The target is 2-phospho-L-lactate guanylyltransferase from Chloroflexota.

Target sequence: MKIPSEGKSRLVDVLDGPSRKALIISLLERVLEASMNSSSRDVYVIGGGFEVADICRQIGANWLNSDSGNLNFDVSAGIAEITQAGNGTIYLPGDLPFVTSEDIDSVINRSENGDLAVLVASESDGGTNCVLFPYQTKLIPLLGLDSYRKHYEYAVDHGILFESIRPAGLLIDLDTEDDLKKCQRREKGFLGNVGII

Starting binder sequence: MSRPLLFFLGNLALALDLYERGKISAKRFLRKIRSIVIGFAFYAGIPVDDELTVAEEMEDMLRRFAHESEYAREVLRRVFEKAREVENQ

In silico complex, binder last:
Amino acid sequence: MKIPSEGKSRLVDVLDGPSRKALIISLLERVLEASMNSSSRDVYVIGGGFEVADICRQIGANWLNSDSGNLNFDVSAGIAEITQAGNGTIYLPGDLPFVTSEDIDSVINRSENGDLAVLVASESDGGTNCVLFPYQTKLIPLLGLDSYRKHYEYAVDHGILFESIRPAGLLIDLDTEDDLKKCQRREKGFLGNVGII
Amino acid sequence: MSRPLLFFLGNLALALDLYERGKISAKRFLRKIRSIVIGFAFYAGIPVDDELTVAEEMEDMLRRFAHESEYAREVLRRVFEKAREVENQ
């Protein structure tokens, strides 16, 4: 089972450019560390350019230079590559500040050896913070606006069995000023720890 | 009745049937029911409370959706009663 990851986050009105970049990189590194320490065999990162590719080389993750301008196309290409190697795929966004390897392992465990799809809703906005795509599943990535409903309806329409769970570290994604305030309340010294200061 | 509601009820009915036929344990039954409820609750915009028991979650679903059809009422009632029985053991 493999984990693609990607880092996109914007806090344009609150943080200057260097601070936003530091935050994006720090969140990606947190998601990568959780993924690398999980029961997953291989970790892939999609997009993010040269700096992300360097991080992947340093950590031992695989970097996929798939930047079509369409997230769902890029994730689908990653799933196809992982499926060709004989595995199911876990998708994670790159902006999960509190994700742990135990959260990722709970997704793997609920899939019953990768036979069931698993969905994790974002707590905040109708999005999706984790999708497990079983090996050779009919389920497709439908990421973006209102993605939890889109995945749910797609599974209903195609008779796809799935589990819905709430691992604590997968519930919060950091996208807004309010999310940043939540992170600061939950983690002492958060701004310093992610390199904002 | 909407397709997502029918799917939800069908999955509940299947889980109950598997348990009653001895195909899954009581622990696995409760786990399946909670996952089915969480999935539908997020779809339907219903708040999820991790402190509730499975029977309490099912009682809430029964209150919300029993009026939708005879099938909805019967499935929700049966699953609620079984979850309560299992959790009281």

All structures and binding outcomes here are computed predictions, not experimental measurements.

## Candidate 1

Does mutating binder glutamate 51 to aspartate make binding worse than in the starting design, our incumbent?

Prediction: No, they are comparable. Neither side chain at this loop position makes lasting contact with the target. The incumbent stays.

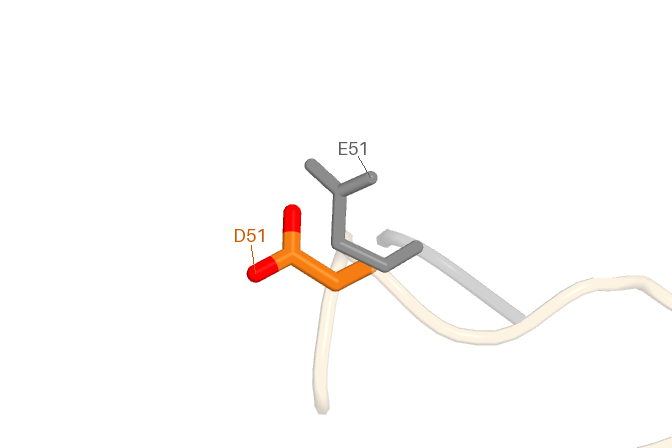
Glutamate 51 to aspartate, with the old side chain gray and the new orange; target residues, otherwise blue, are too distant to appear. In every panel, a dashed line is a polar contact in that particular model; the description keeps to bonds found in a majority of the models.

## Candidate 2

Does a binder with phenylalanine 7 changed to glycine at least match the incumbent?

Prediction: No, it falls short. Phe7, in the first helix, rests against target Val156 and Phe162. With glycine, the binder has no reliable placement, probably because this hydrophobic contact helps seat it.

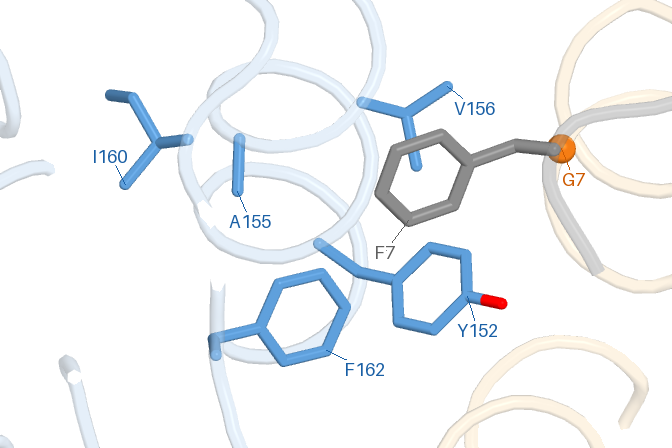
Phenylalanine 7 to glycine, near target Val156 and Phe162.

## Candidate 3

Would mutating binder glycine 39 to isoleucine raise or lower binding?

Prediction: Lower it sharply, most likely. The backbone of Gly39, in the second helix, hydrogen-bonds to target Tyr148. The mutant's binding position is uncertain, suggesting that this close approach leaves no room for a branched side chain.

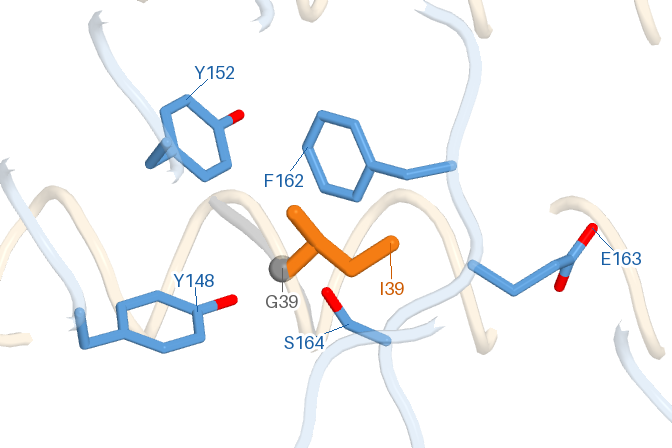
Glycine 39 to isoleucine, overlaid on the incumbent's pose near target Tyr148, Tyr152 and Phe162.

## Candidate 4

What would you anticipate from mutating binder serine 35 to tyrosine?

Prediction: A decline in binding. Ser35, in the second helix, hydrogen-bonds to target Glu163 and the backbone of Ser164. Tyrosine yields no convincing complex, perhaps because its ring is too bulky here.

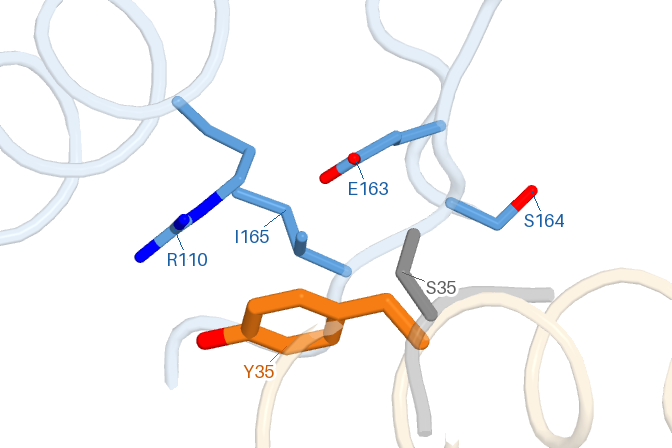
Serine 35 to tyrosine, near target Arg110, Glu163 and Ser164.

## Candidate 5

If we change valine 48 to isoleucine, does the binder hold the target any differently?

Prediction: Not really. Both side chains lean on target Arg166 from a binder loop, and the extra carbon finds no new partner. Valine stays.

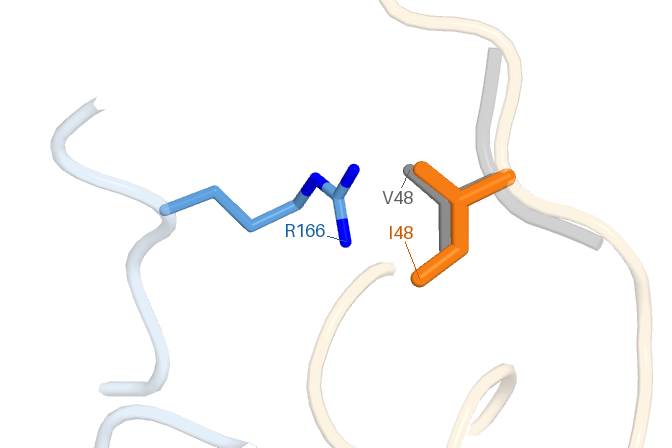
Valine 48 to isoleucine, beside target Arg166.

## Candidate 6

Does mutating binder isoleucine 38 to methionine weaken binding?

Prediction: No, it is comparable. Ile38, in the second helix, touches target Ser164 and Arg166, while methionine touches target Ile165 and Arg166. The trade appears even, and isoleucine stays.

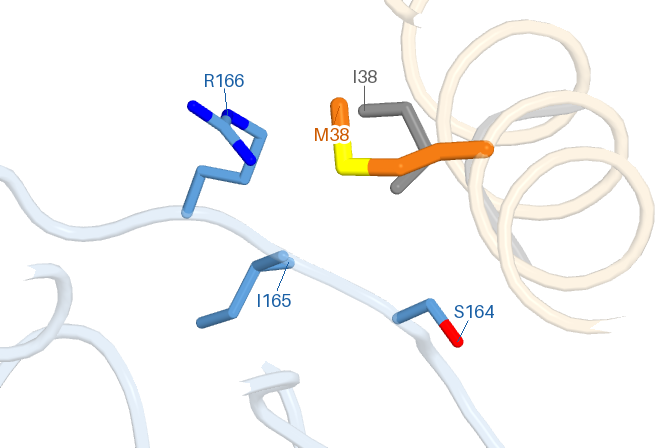
Isoleucine 38 to methionine, near target Ser164, Ile165 and Arg166.

## Candidate 7

With valine 48 mutated to glutamine, is the binder at least as good as the incumbent?

Prediction: Yes, it matches it. Glutamine replaces packing against target Arg166 with a hydrogen bond, while binder Asp50 loses its salt bridge to that arginine. Gain and loss may cancel, and the incumbent stays.

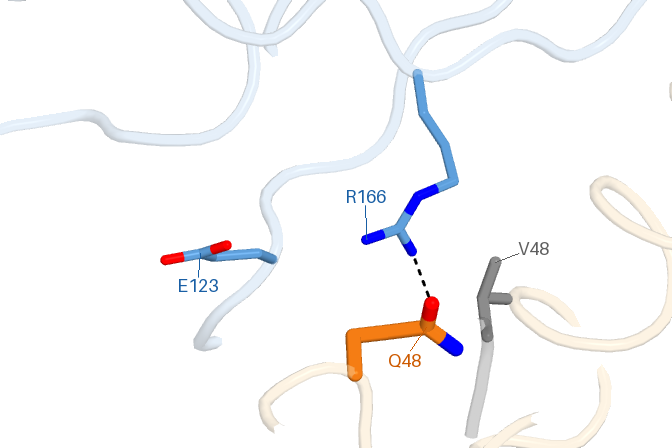
Valine 48 to glutamine, with the old binder overlaid on the new pose near target Glu123 and Arg166.

## Candidate 8

Should mutating binder valine 37 to alanine raise or lower binding?

Prediction: Probably neither. Although position 37 lies in the second helix, neither side chain steadily engages the target. Valine is retained.

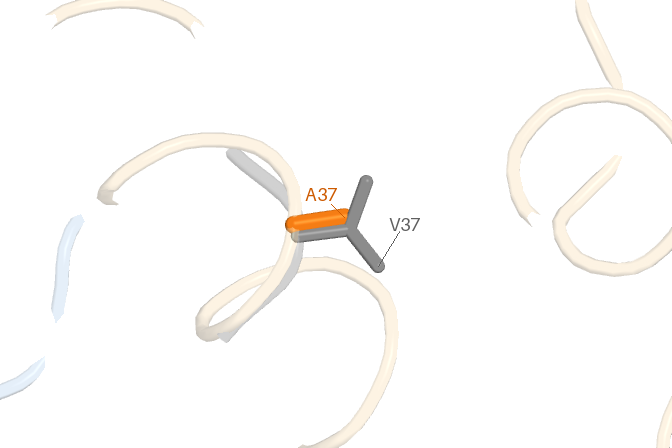
Valine 37 to alanine, with no target residue near enough to show.

## Candidate 9

What would you expect from mutating binder tyrosine 43 to arginine?

Prediction: A steep decline in binding. Tyr43, in the second helix, lies against target Arg149, Tyr152 and Glu153, hydrogen-bonding to Glu153 and, through its backbone, to Arg149. The mutant cannot be placed with confidence. Losing the ring and bringing positive charge near target Arg149 may both contribute.

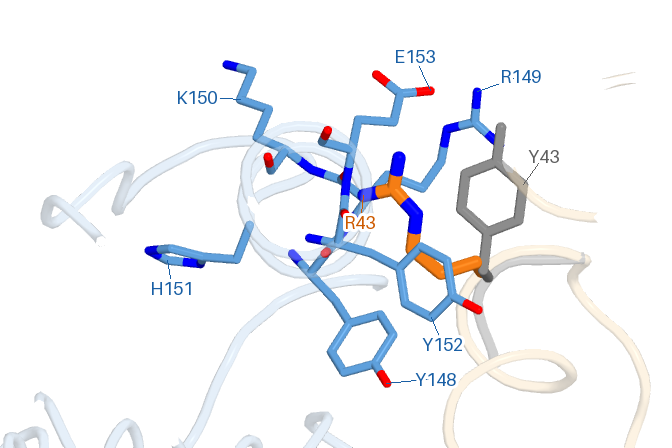
Tyrosine 43 to arginine, overlaid on the incumbent's pose near target Arg149, Tyr152 and Glu153.

## Candidate 10

Does changing serine 35 to glycine alter the binder's grip?

Prediction: Yes, it holds on better. Serine's hydrogen bonds give way to one between the Gly35 backbone and that of target Ser164. Binder Phe7 now reaches target Gly159, binder Lys32 meets target Glu163, and the backbone of binder Arg31 bonds to target Arg110, although binder Tyr43 loses its backbone bond to target Arg149. Given the result with tyrosine, a smaller residue plausibly lets the helix settle closer. This candidate becomes the incumbent.

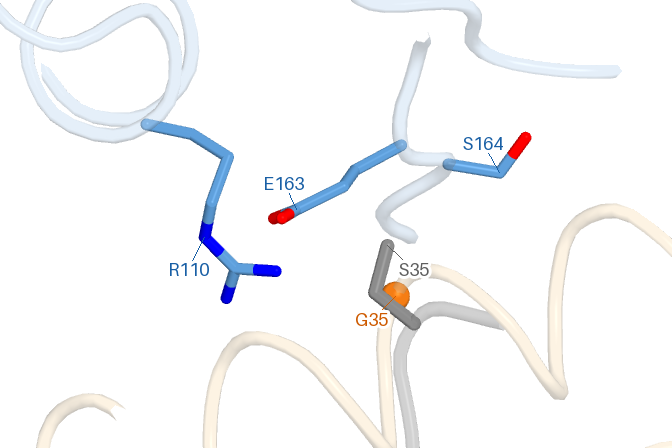
Serine 35 to glycine, near target Arg110, Glu163 and Ser164.

## Candidate 11

Does mutating binder aspartate 50 to tyrosine make binding worse?

Prediction: Yes, worse. Asp50, in the loop, forms a salt bridge with target Arg166. Tyrosine touches and hydrogen-bonds to that arginine, but binder Val48 loses contact with it. A neutral ring seems a poor exchange for the charge pair and neighbouring packing.

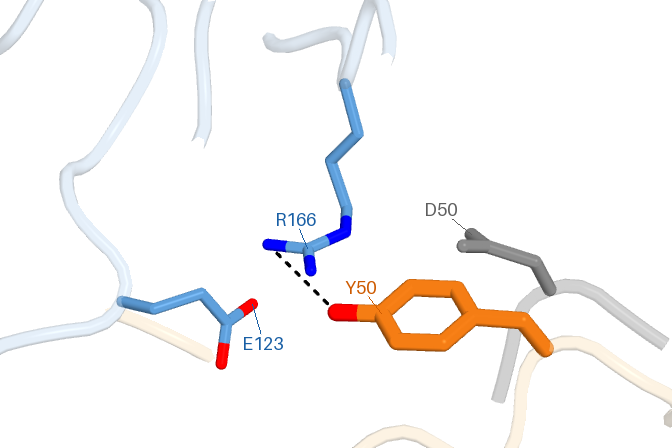
Aspartate 50 to tyrosine, near target Glu123 and Arg166.

## Candidate 12

Does a binder with arginine 31 mutated to phenylalanine meet the incumbent's standard?

Prediction: Yes, it is about level. Arg31, in the second helix, forms a salt bridge with target Glu112 but presses against target Arg110, another positive charge. Phenylalanine keeps only the backbone hydrogen bond to Arg110. Shedding both an attraction and a repulsion may balance out. The incumbent stays.

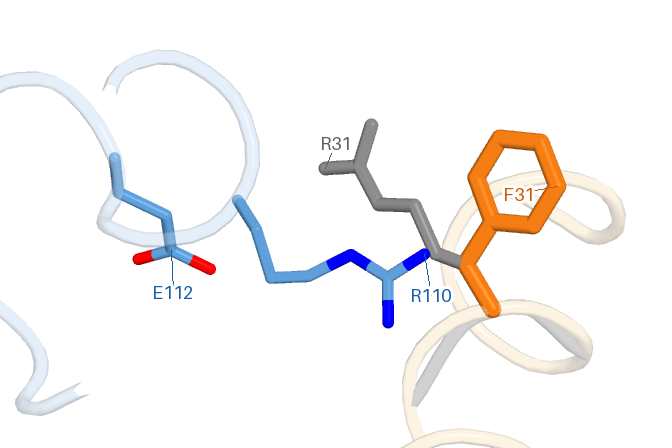
Arginine 31 to phenylalanine, near target Arg110 and Glu112.

## Candidate 13

Would mutating binder arginine 31 to glutamine raise or lower binding?

Prediction: Raise it greatly, most likely. Glutamine also keeps the backbone bond to target Arg110 while shedding the like charge and the bridge to target Glu112. Binder Asp50 gains packing against target Arg166. Charge relief alone cannot be the reason, since phenylalanine offers it too. A smaller, polar side chain may suit these charged surroundings better, though the contacts leave the gap largely unexplained. The incumbent now carries Gln31 and Gly35.

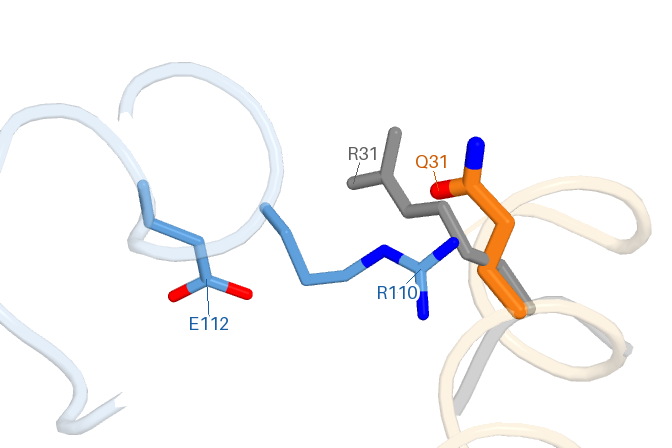
Arginine 31 to glutamine, near target Arg110 and Glu112.

## Candidate 14

What happens to binding if you mutate binder phenylalanine 8 to alanine?

Prediction: It declines. Either residue only grazes target Tyr152, and binder Tyr43 even regains its backbone bond to target Arg149, so the contacts do not explain the result. This first-helix ring may instead support the binder's own fold.

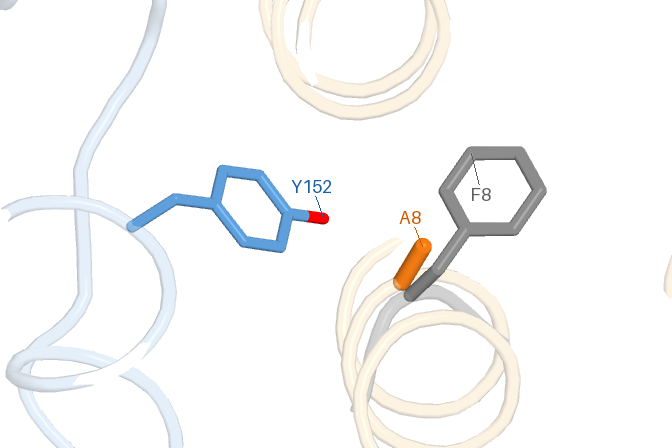
Phenylalanine 8 to alanine, near target Tyr152.

## Candidate 15

If we change valine 48 to glutamine in the present incumbent, does it hold the target any differently?

Prediction: Yes, far more weakly. Glutamine hydrogen-bonds to target Arg166 and the backbone of Ser122, and touches target Glu123. Binder Arg3 and Tyr43 also gain contacts, but binder Asp50 loses both its salt bridge and its packing with target Arg166. That bridge also breaks in candidate 7 without a net penalty, so it may matter more alongside binder Gln31 and Gly35. A mutation tolerated in one background can be costly in another, and valine stays.

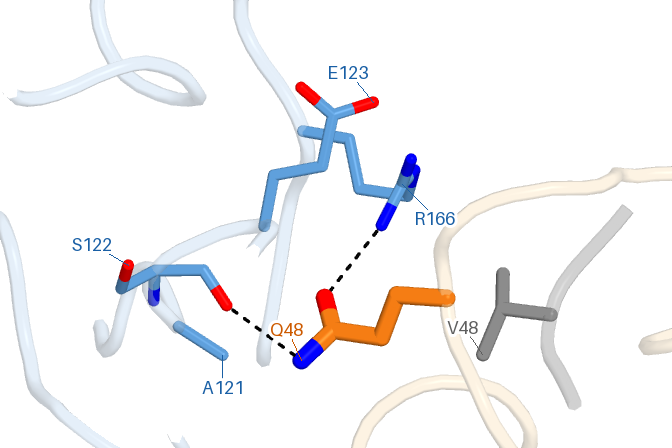
Valine 48 to glutamine, with the old binder overlaid on the new pose near target Ser122, Glu123 and Arg166.

## Candidate 16

Does mutating binder phenylalanine 42 to isoleucine leave binding worse than the incumbent's?

Prediction: No, it is better. Phe42, in the second helix, sits against target Ala121, Tyr148 and Arg166, and isoleucine keeps the Ala121 and Tyr148 contacts. No new contact explains the gain, though a more compact hydrophobic side chain may fit more comfortably. This candidate becomes the incumbent.

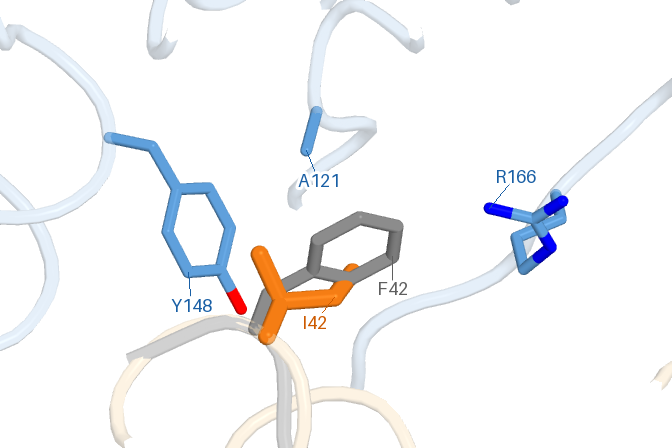
Phenylalanine 42 to isoleucine, near target Ala121, Tyr148 and Arg166.

## What the predictions favor

The best design combines serine 35 to glycine, arginine 31 to glutamine and phenylalanine 42 to isoleucine. It is predicted to bind far better than the start, with a confidently modelled interface.

Final binder sequence: MSRPLLFFLGNLALALDLYERGKISAKRFLQKIRGIVIGFAIYAGIPVDDELTVAEEMEDMLRRFAHESEYAREVLRRVFEKAREVENQ

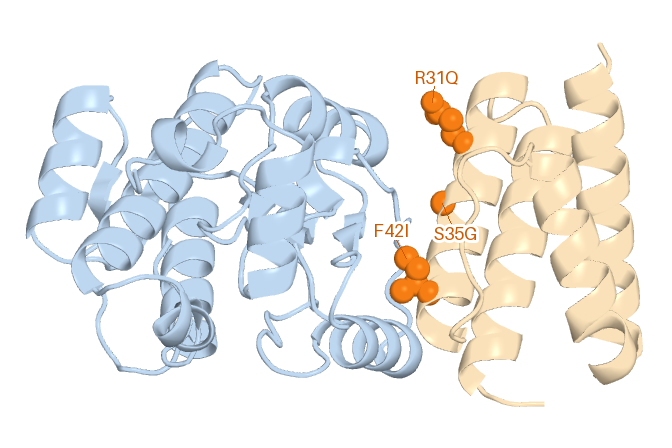
The final complex, with the target pale blue, the binder pale orange and side chains that differ from the start as orange spheres.

The predictions favor a second helix that lies close to the target, with glycine at binder positions 35 and 39, whose backbones bond to target Ser164 and Tyr148 respectively. Along that helix they prefer neutral, polar glutamine at 31 beside target Arg110, compact, hydrophobic isoleucine at 42, and tyrosine at 43 against target Arg149, Tyr152 and Glu153.

Elsewhere they favor the rings of binder Phe7, against target Val156, and Phe8, whose role may be structural. The binder's loop best meets target Arg166 with valine or isoleucine at 48 and a negative charge at 50. Binder positions 37, 38 and 51 tolerate the modest mutations tried.

The predictions argue against bulk at binder positions 35 and 39, removing the rings at 7, 8 or 43, and, once Gln31 and Gly35 are present, loop mutations that break the salt bridge between binder Asp50 and target Arg166.